The target is a gamma-glutamylcyclotransferase from Myxococcia, or possibly one domain of that protein.

Target sequence: MQAVYFAYGSNLLASRMRGRVPSAEPRGPARLAGHRLTTDKRGRDGTGKANLRPGPGECVWGLVWSLDAGDWERLDAIETDYRRVAVDLVGSGGERIRAETYLSDRLTDDPALDPEYKRCLVDGARAHGLPDDWVRLLEALPEQAA

Starting binder: KIQLASPSQREGFENMLEDAEKYRGPDVARRFRERAEAADRETAFRIFKELRRDVREAAGPNYHPNSN

Modelled complex:
């Protein structure tokens, strides 16, 4: 049975997603309306991580993955301190997509991203053809100094 | 005692020491703590980044704590 997962963070990068969930297959870009992208999830390593907050009139672009439904347990174990929620997406062709994604109320007072983590976001977004203005938004996210 | 700039950085440092103890052993973790305790804020942050890198290398490619 196939599960539908919306990635907007480092799982945009296919090599990372496949390493975590071998059954994952990319299904294309999609957007999640009514939300805004933040970097305020508290990372165990002291860096910020991608997150979703309410954002009326805003949207978040990401990648739709299909995976074996049994692999939700694997993803849940990786995404500790995130909670999995159901969302409704619009695909790049205008189609409606029901999916699940992760968000968190475990916030940080230092929302700067690790540079390697940020690179996953940017490289993944480029590789899967997310909009150019979305890639520019990702490039502008705060990151910790080298 | 450790002069990192924010509570999230201080918590992150302690978590990385815990992971260093797991993947590198207690002597490595103790030396990182001692170095950071003896350091000013700027140097403590550089030690923290070094610690994160060391843990990532030791733990291997599947080490991505709380990474969405």
């Amino acid at each position: 049975m196939q599960a539908v997962y919306f990635a907007y963070g480092s799982n945009l990068l296919a090599s990372r997603m496949r390493g975590r969930v071998p059954s994952a297959e990319p299904r294309g870009p999609a957007r999640l309306a009514g939300h805004r992208l933040t970097t305020d999830k508290r990372g165990r390593d002291g860096t910020g991580k991608a997150n979703l907050r309410p954002g009326p009139g805003e949207c978040v672009w990401g990648l739709v993955w299909s995976l074996d439904a049994g692999d939700w347990e694997r993803l849940d174990a990786i995404e500790t301190d995130y909670r999995r929620v159901a969302v409704d997406l619009v695909g790049s062709g205008g189609e409606r997509i029901r999916a699940e994604t992760y968000l968190s109320d475990r916030l940080t007072d230092d929302p700067a991203l690790d540079p390697e983590y940020k690179r996953c976001l940017v490289d993944g977004a480029r590789a899967h053809g997310l909009p150019d203005d979305w890639v520019r938004l990702l490039e502008a996210l705060p990151e910790q100094a080298a | 005692k450790i002069q990192l700039a924010s509570p999230s950085q201080r918590e992150g440092f302690e978590n990385m020491l815990e992971d260093a103890e797991k993947y590198r052993g207690p002597d490595v973790a103790r030396r990182f703590r001692e170095r950071a305790e003896a350091a000013d804020r700027e140097t403590a942050f550089r030690i923290f980044k070094e610690l994160r890198r060391d843990v990532r290398e030791a733990a291997g490619p599947n080490y991505h704590p709380n990474s969405n």

The site takes in the target's charged K41 to K49 stretch, an acidic loop at D109 and D110, the chain end from Q144 to A146, and a pocket around Y8, S10, E79, Y82 and Y117. The binder meets it with helix 1, helix 3 and a C-terminal tail. Every structure and every effect on binding described here is computed, not measured.

The first mutant is N66D, in the binder's tail, where the asparagine only grazes target K49. Predicted binding is about the same, so the starting design remains the current lead. The aspartate forms a salt bridge with target K41, lies against G43 and R44, and hydrogen-bonds to the R44 backbone. The cost of stripping water from a carboxylate may cancel these additions.

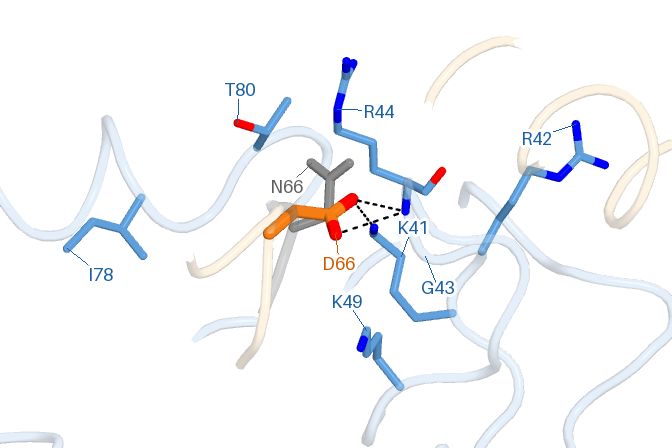
N66D near target K41, G43, R44 and K49, with the old side chain gray, the new one orange and target residues blue. Throughout, dashed lines are the polar contacts of just the one model drawn; the text follows the consensus of the predictions, so the two can differ.

K49V replaces a lysine in binder helix 3 that hydrogen-bonds to the backbone of target A145 and A146. It is predicted to improve binding and becomes the current lead. The valine makes no lasting target contact, but binder Q9 now reaches target Q144 and A145, and binder S6 bonds to target D110, while binder R56 loses its bridge to target D114. Removing the long lysine may let the target's chain end settle against helix 1.

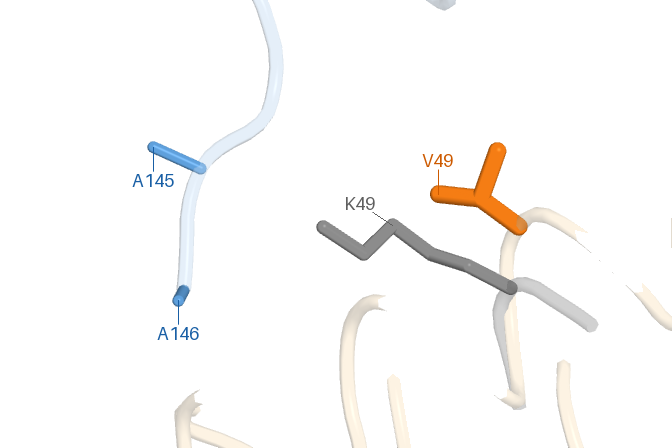
K49V beside target A145 and A146.

Q9R, G12K and E18K together put positive charge along binder helix 1. Q9 touches target Q144 and A145, G12 lies close to target R44 through G46, and E18 pairs with target R44. Predicted binding is far weaker, and the mutant is dropped. The complex cannot be modelled reliably, so any explanation is tentative. A lysine at 12 may not fit where glycine does, and one at 18 could repel R44.

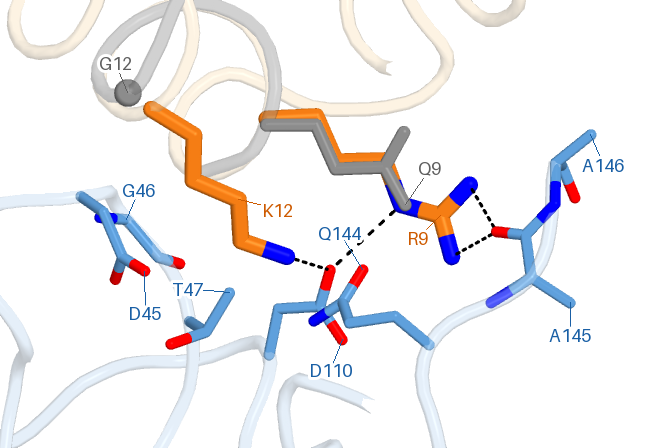
Q9R and G12K, with target D45 to T47, D110 and Q144 to A146.

N66K changes the tail asparagine, which in the current lead rests against target G43, R44 and K49 and bonds to the R44 backbone. Predicted affinity is essentially unchanged, and the mutation is not kept. The lysine stays against target R44 and bonds to it through its own backbone. With either charge tolerated, this position seems to demand little at this stage.

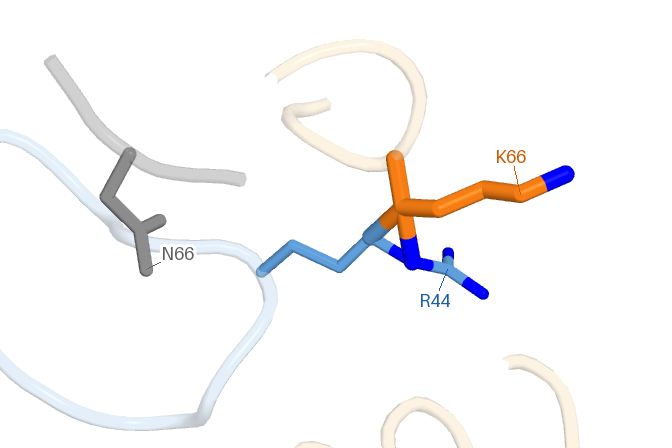
N66K beside target R44, with the old binder overlaid on the new pose.

A5P, E42D and F45I all face the target's chain end. Binder A5 and E42 only skim it, while binder F45 lies across target Q144, A145 and A146. The mutant comes out behind in the prediction and is set aside. None of the new residues holds a contact, and binder Q9 loses its bond to target A145. Loss of the aromatic ring is a plausible cause, though this mutant cannot separate the three mutations.

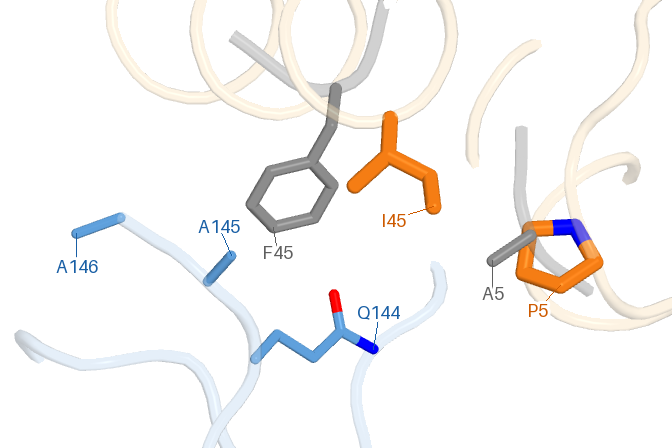
F45I and A5P near target Q144, A145 and A146.

The next mutant combines N15D, N66L and N68Q. Binder N15 and N66 both hydrogen-bond with target R44. The terminal N68 sits in the pocket, bonding to target Y8, S10, A50, E79 and Y117 and leaning on Y82. The result is a large predicted loss, and the current lead stands. D15 adds salt bridges to target R42 and R44 but no longer bonds to the R44 backbone, and L66 makes only glancing contact. Q68 reaches target Y5 while giving up the bonds to Y8, A50 and E79. The pocket may suit the shorter amide, but any of the mutations could contribute.

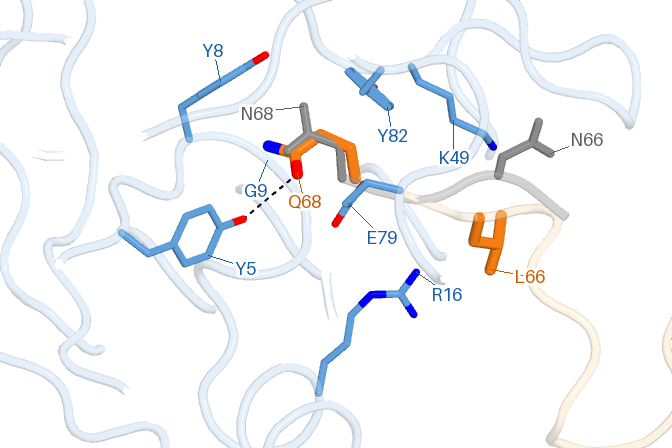
N68Q and N66L among target Y5, Y8, R16, K49, E79 and Y82.

A5E, N15D and E42N alter the binder's two light contacts with the target's chain end and its asparagine against target R44. They are predicted to impair binding severely and are discarded. E5 and N42 find no partner, and binder Q9 lets go of target Q144 and A145. D15 again trades its bond to the R44 backbone for salt bridges. Aspartate cannot donate a hydrogen bond as asparagine does, which makes N15D a suspect in both mutants that carry it, although it is never tested alone.

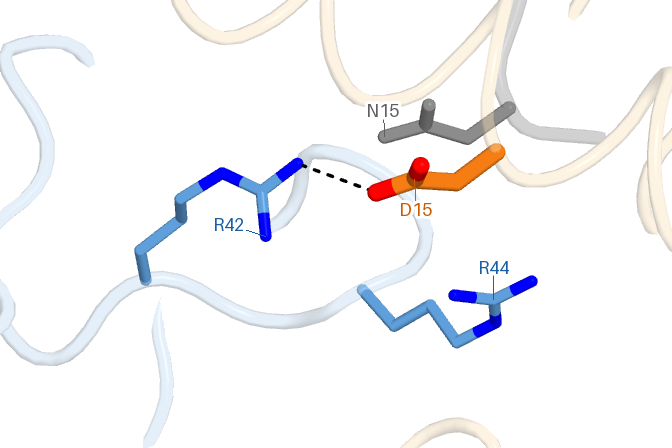
N15D with target R42 and R44.

F45I by itself swaps the binder's ring over target Q144 to A146 for a branched side chain. Predicted affinity is lower, so the phenylalanine stays. The isoleucine has no stable contact, and binder Q9 also loses the chain end. Hydrophobicity alone appears insufficient: the ring's reach and flat face probably hold these residues in place. This mutation could account for the earlier predicted loss alongside A5P and E42D.

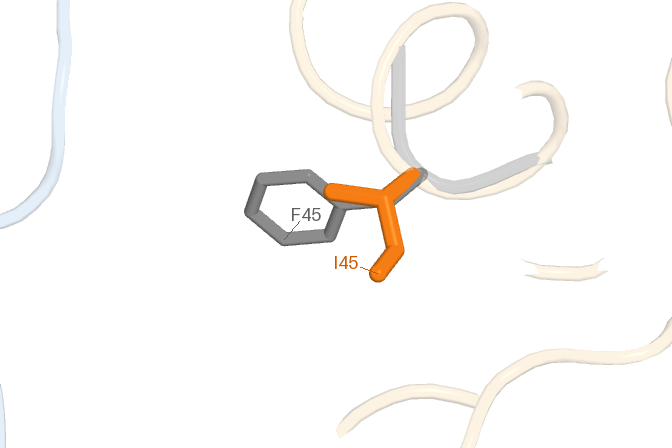
F45I, with the old binder overlaid on the new pose and no target residue near enough to draw.

Q9R by itself replaces the binder glutamine that touches target Q144 and bonds to the A145 backbone. Predicted binding is stronger, and this mutant becomes the current lead. The arginine keeps both interactions and adds a salt bridge to target D110. Its length and charge likely let it tie the acidic loop to the chain end. The earlier helix 1 triple mutant therefore probably suffered from G12K, E18K or both.

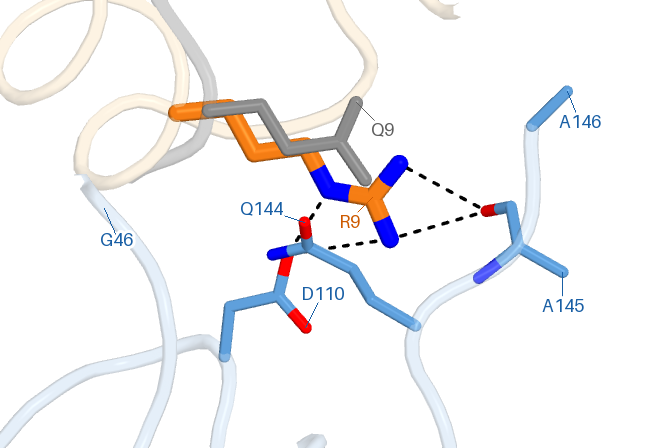
Q9R with target G46, D110 and Q144 to A146.

N66D is tried on this new background, where the binder asparagine just brushes target K49. The prediction shows no real change, and the current lead is retained. This time the aspartate pairs with target R16 and K49, but it also approaches target D45, whose negative charge may offset the benefit. The switch of partners suggests a mobile tail.

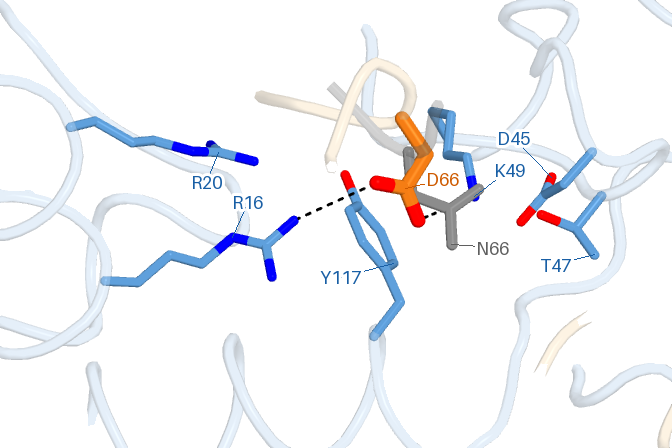
N66D near target R16, R20, D45 and K49.

S67E changes the neighboring binder serine, which is loosely surrounded by target R20, K49, I78, E79, Y82 and Y117. It comes out level in the prediction and is not adopted. The glutamate bridges to target R16 and K49, lies against Y117 and bonds to R20 through its backbone. Here too, closeness to target D45 may counter the attraction.

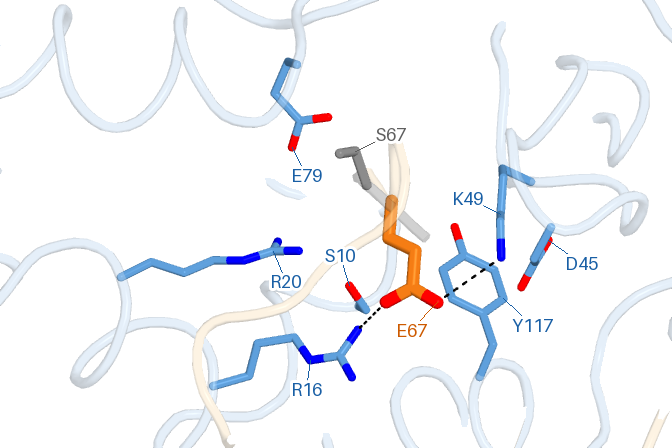
S67E among target R16, R20, D45, K49 and Y117.

P7V removes a proline at the start of binder helix 1 that hardly contacts target D109. Predicted affinity holds steady, and the current lead is unchanged. Valine has the backbone NH that proline lacks, and its backbone now bonds to target D109. That gain may be balanced by the loss of proline's rigidity.

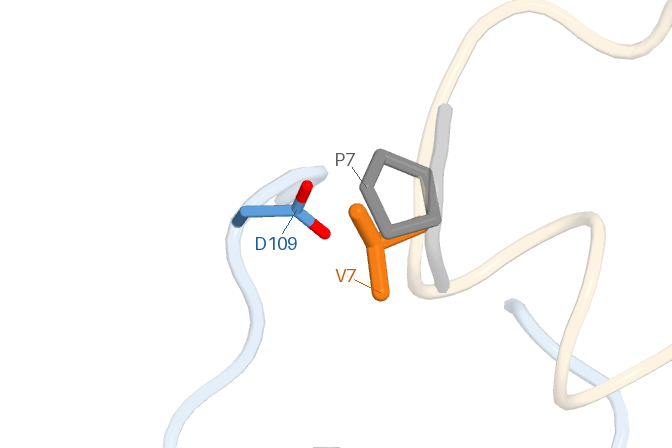
P7V beside target D109.

P7E, N66D and S67E introduce acids at three lightly engaged binder positions: P7 by target D109, N66 by target K49, and S67 by target R20, K49 and Y117. The combination is a predicted gain and becomes the current lead. E7 bonds to target D109 through its backbone, despite their like charges. D66 pairs with target K41, bonds to the backbones of R44 and I78, and touches T80. E67 takes target R16 and K49, with backbone bonds to S10 and R20. Each tail mutation is neutral alone, so the two may anchor the tail by dividing up its basic partners. P7E is never isolated, however, and could share the credit.

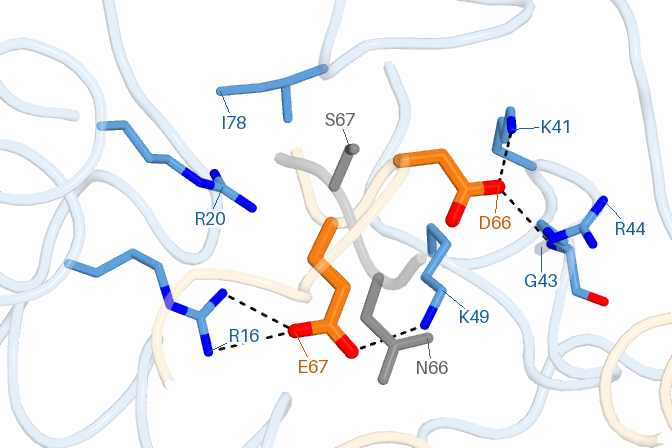
N66D and S67E with target R16, R20, K41, R44, K49 and I78, the old binder overlaid on the new pose.

F48T shrinks a residue in binder helix 3 that only skirts target D45 and G46. Predicted binding is much as before, and the mutation is left out. The threonine makes no persistent contact. Elsewhere, binder R53 gains a bridge to target E116 and binder R52 loses its bond to target Q144. Unlike binder F45, this ring seems to add little to the interface.

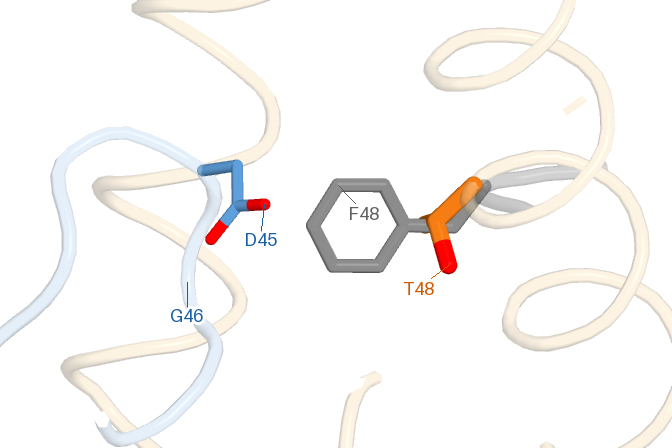
F48T near target D45 and G46.

E7D, R9A and H64F are made together. Binder E7 bonds to target D109 through its backbone, R9 links target D110 to the chain end, and H64 rests on and bonds to target R16, with a backbone bond to R20. The mutant is predicted to impair binding and is not carried forward. D7 behaves like the glutamate, but A9 loses the arginine's contacts and F64 keeps only the backbone bond. R9A is a likely contributor, given the predicted gain from Q9R, though losing the histidine's hydrogen bond may also matter.

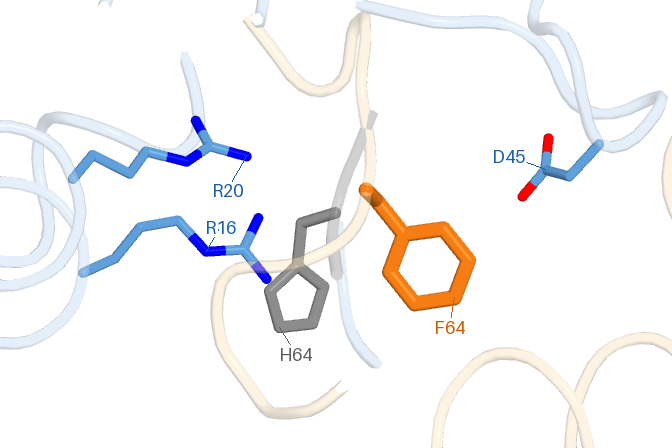
H64F with target R16, R20 and D45.

E67D shortens the binder glutamate that pairs with target R16 and K49 and lies against Y117. The change is neutral in the prediction, and E67 stays. The aspartate preserves the salt bridges and the backbone bonds to target S10 and R20, so the exact length of the acid seems unimportant.

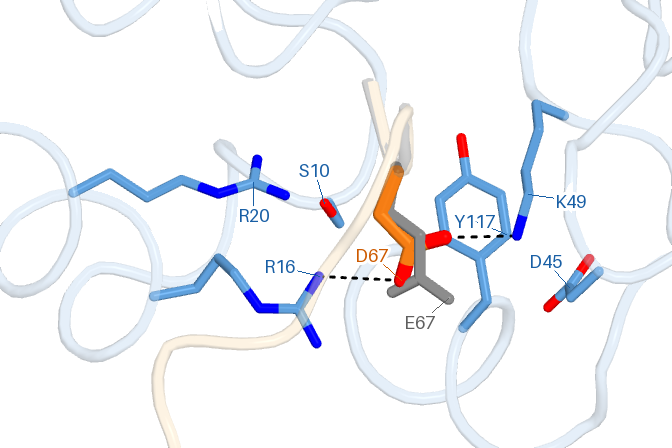
E67D among target S10, R16, R20, D45, K49 and Y117.

The best design overall carries P7E, Q9R, K49V, N66D and S67E. Its interface is modelled with confidence, and its predicted binding is far stronger than that of the start.

Final binder: KIQLASESRREGFENMLEDAEKYRGPDVARRFRERAEAADRETAFRIFVELRRDVREAAGPNYHPDEN

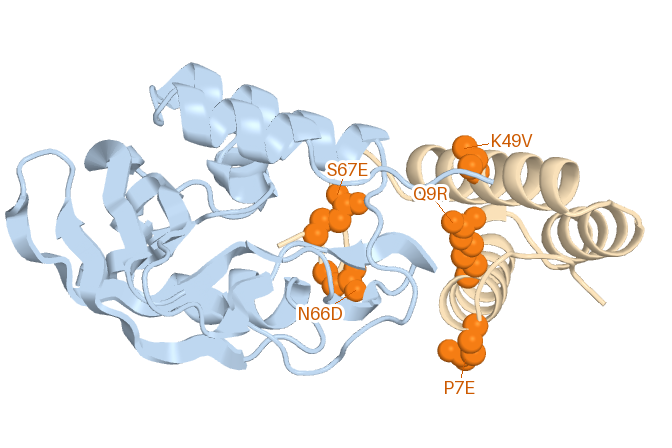
The whole final complex, with the target pale blue, the binder pale orange and side chains that differ from the start as orange spheres.

Against this target, the predictions favor an arginine at binder position 9 to span target D110 and the chain end, a phenylalanine at 45 to cover that end, and valine over lysine at 49. Around target R42 and R44, the favored designs retain binder E11, N15, E18 and D19, while binder R52 and R56 face target D45 and D114. These residues are never tested singly, so their support comes mainly from modelled contacts.

In the binder's tail, the predictions favor H64 against target R16, N68 in the pocket, and acids at both 66 and 67 facing target K41, R16 and K49, a pairing tested with an acid at 7. Binder positions 7 and 48 look tolerant. The predictions argue against isoleucine at 45 and, on evidence from combined mutants only, against lysine at 12 or 18, aspartate at 15, alanine at 9 and a longer amide at 68. An extra salt bridge does not guarantee a predicted gain, particularly when it places an acid near target D45 or costs a hydrogen bond to the target's backbone.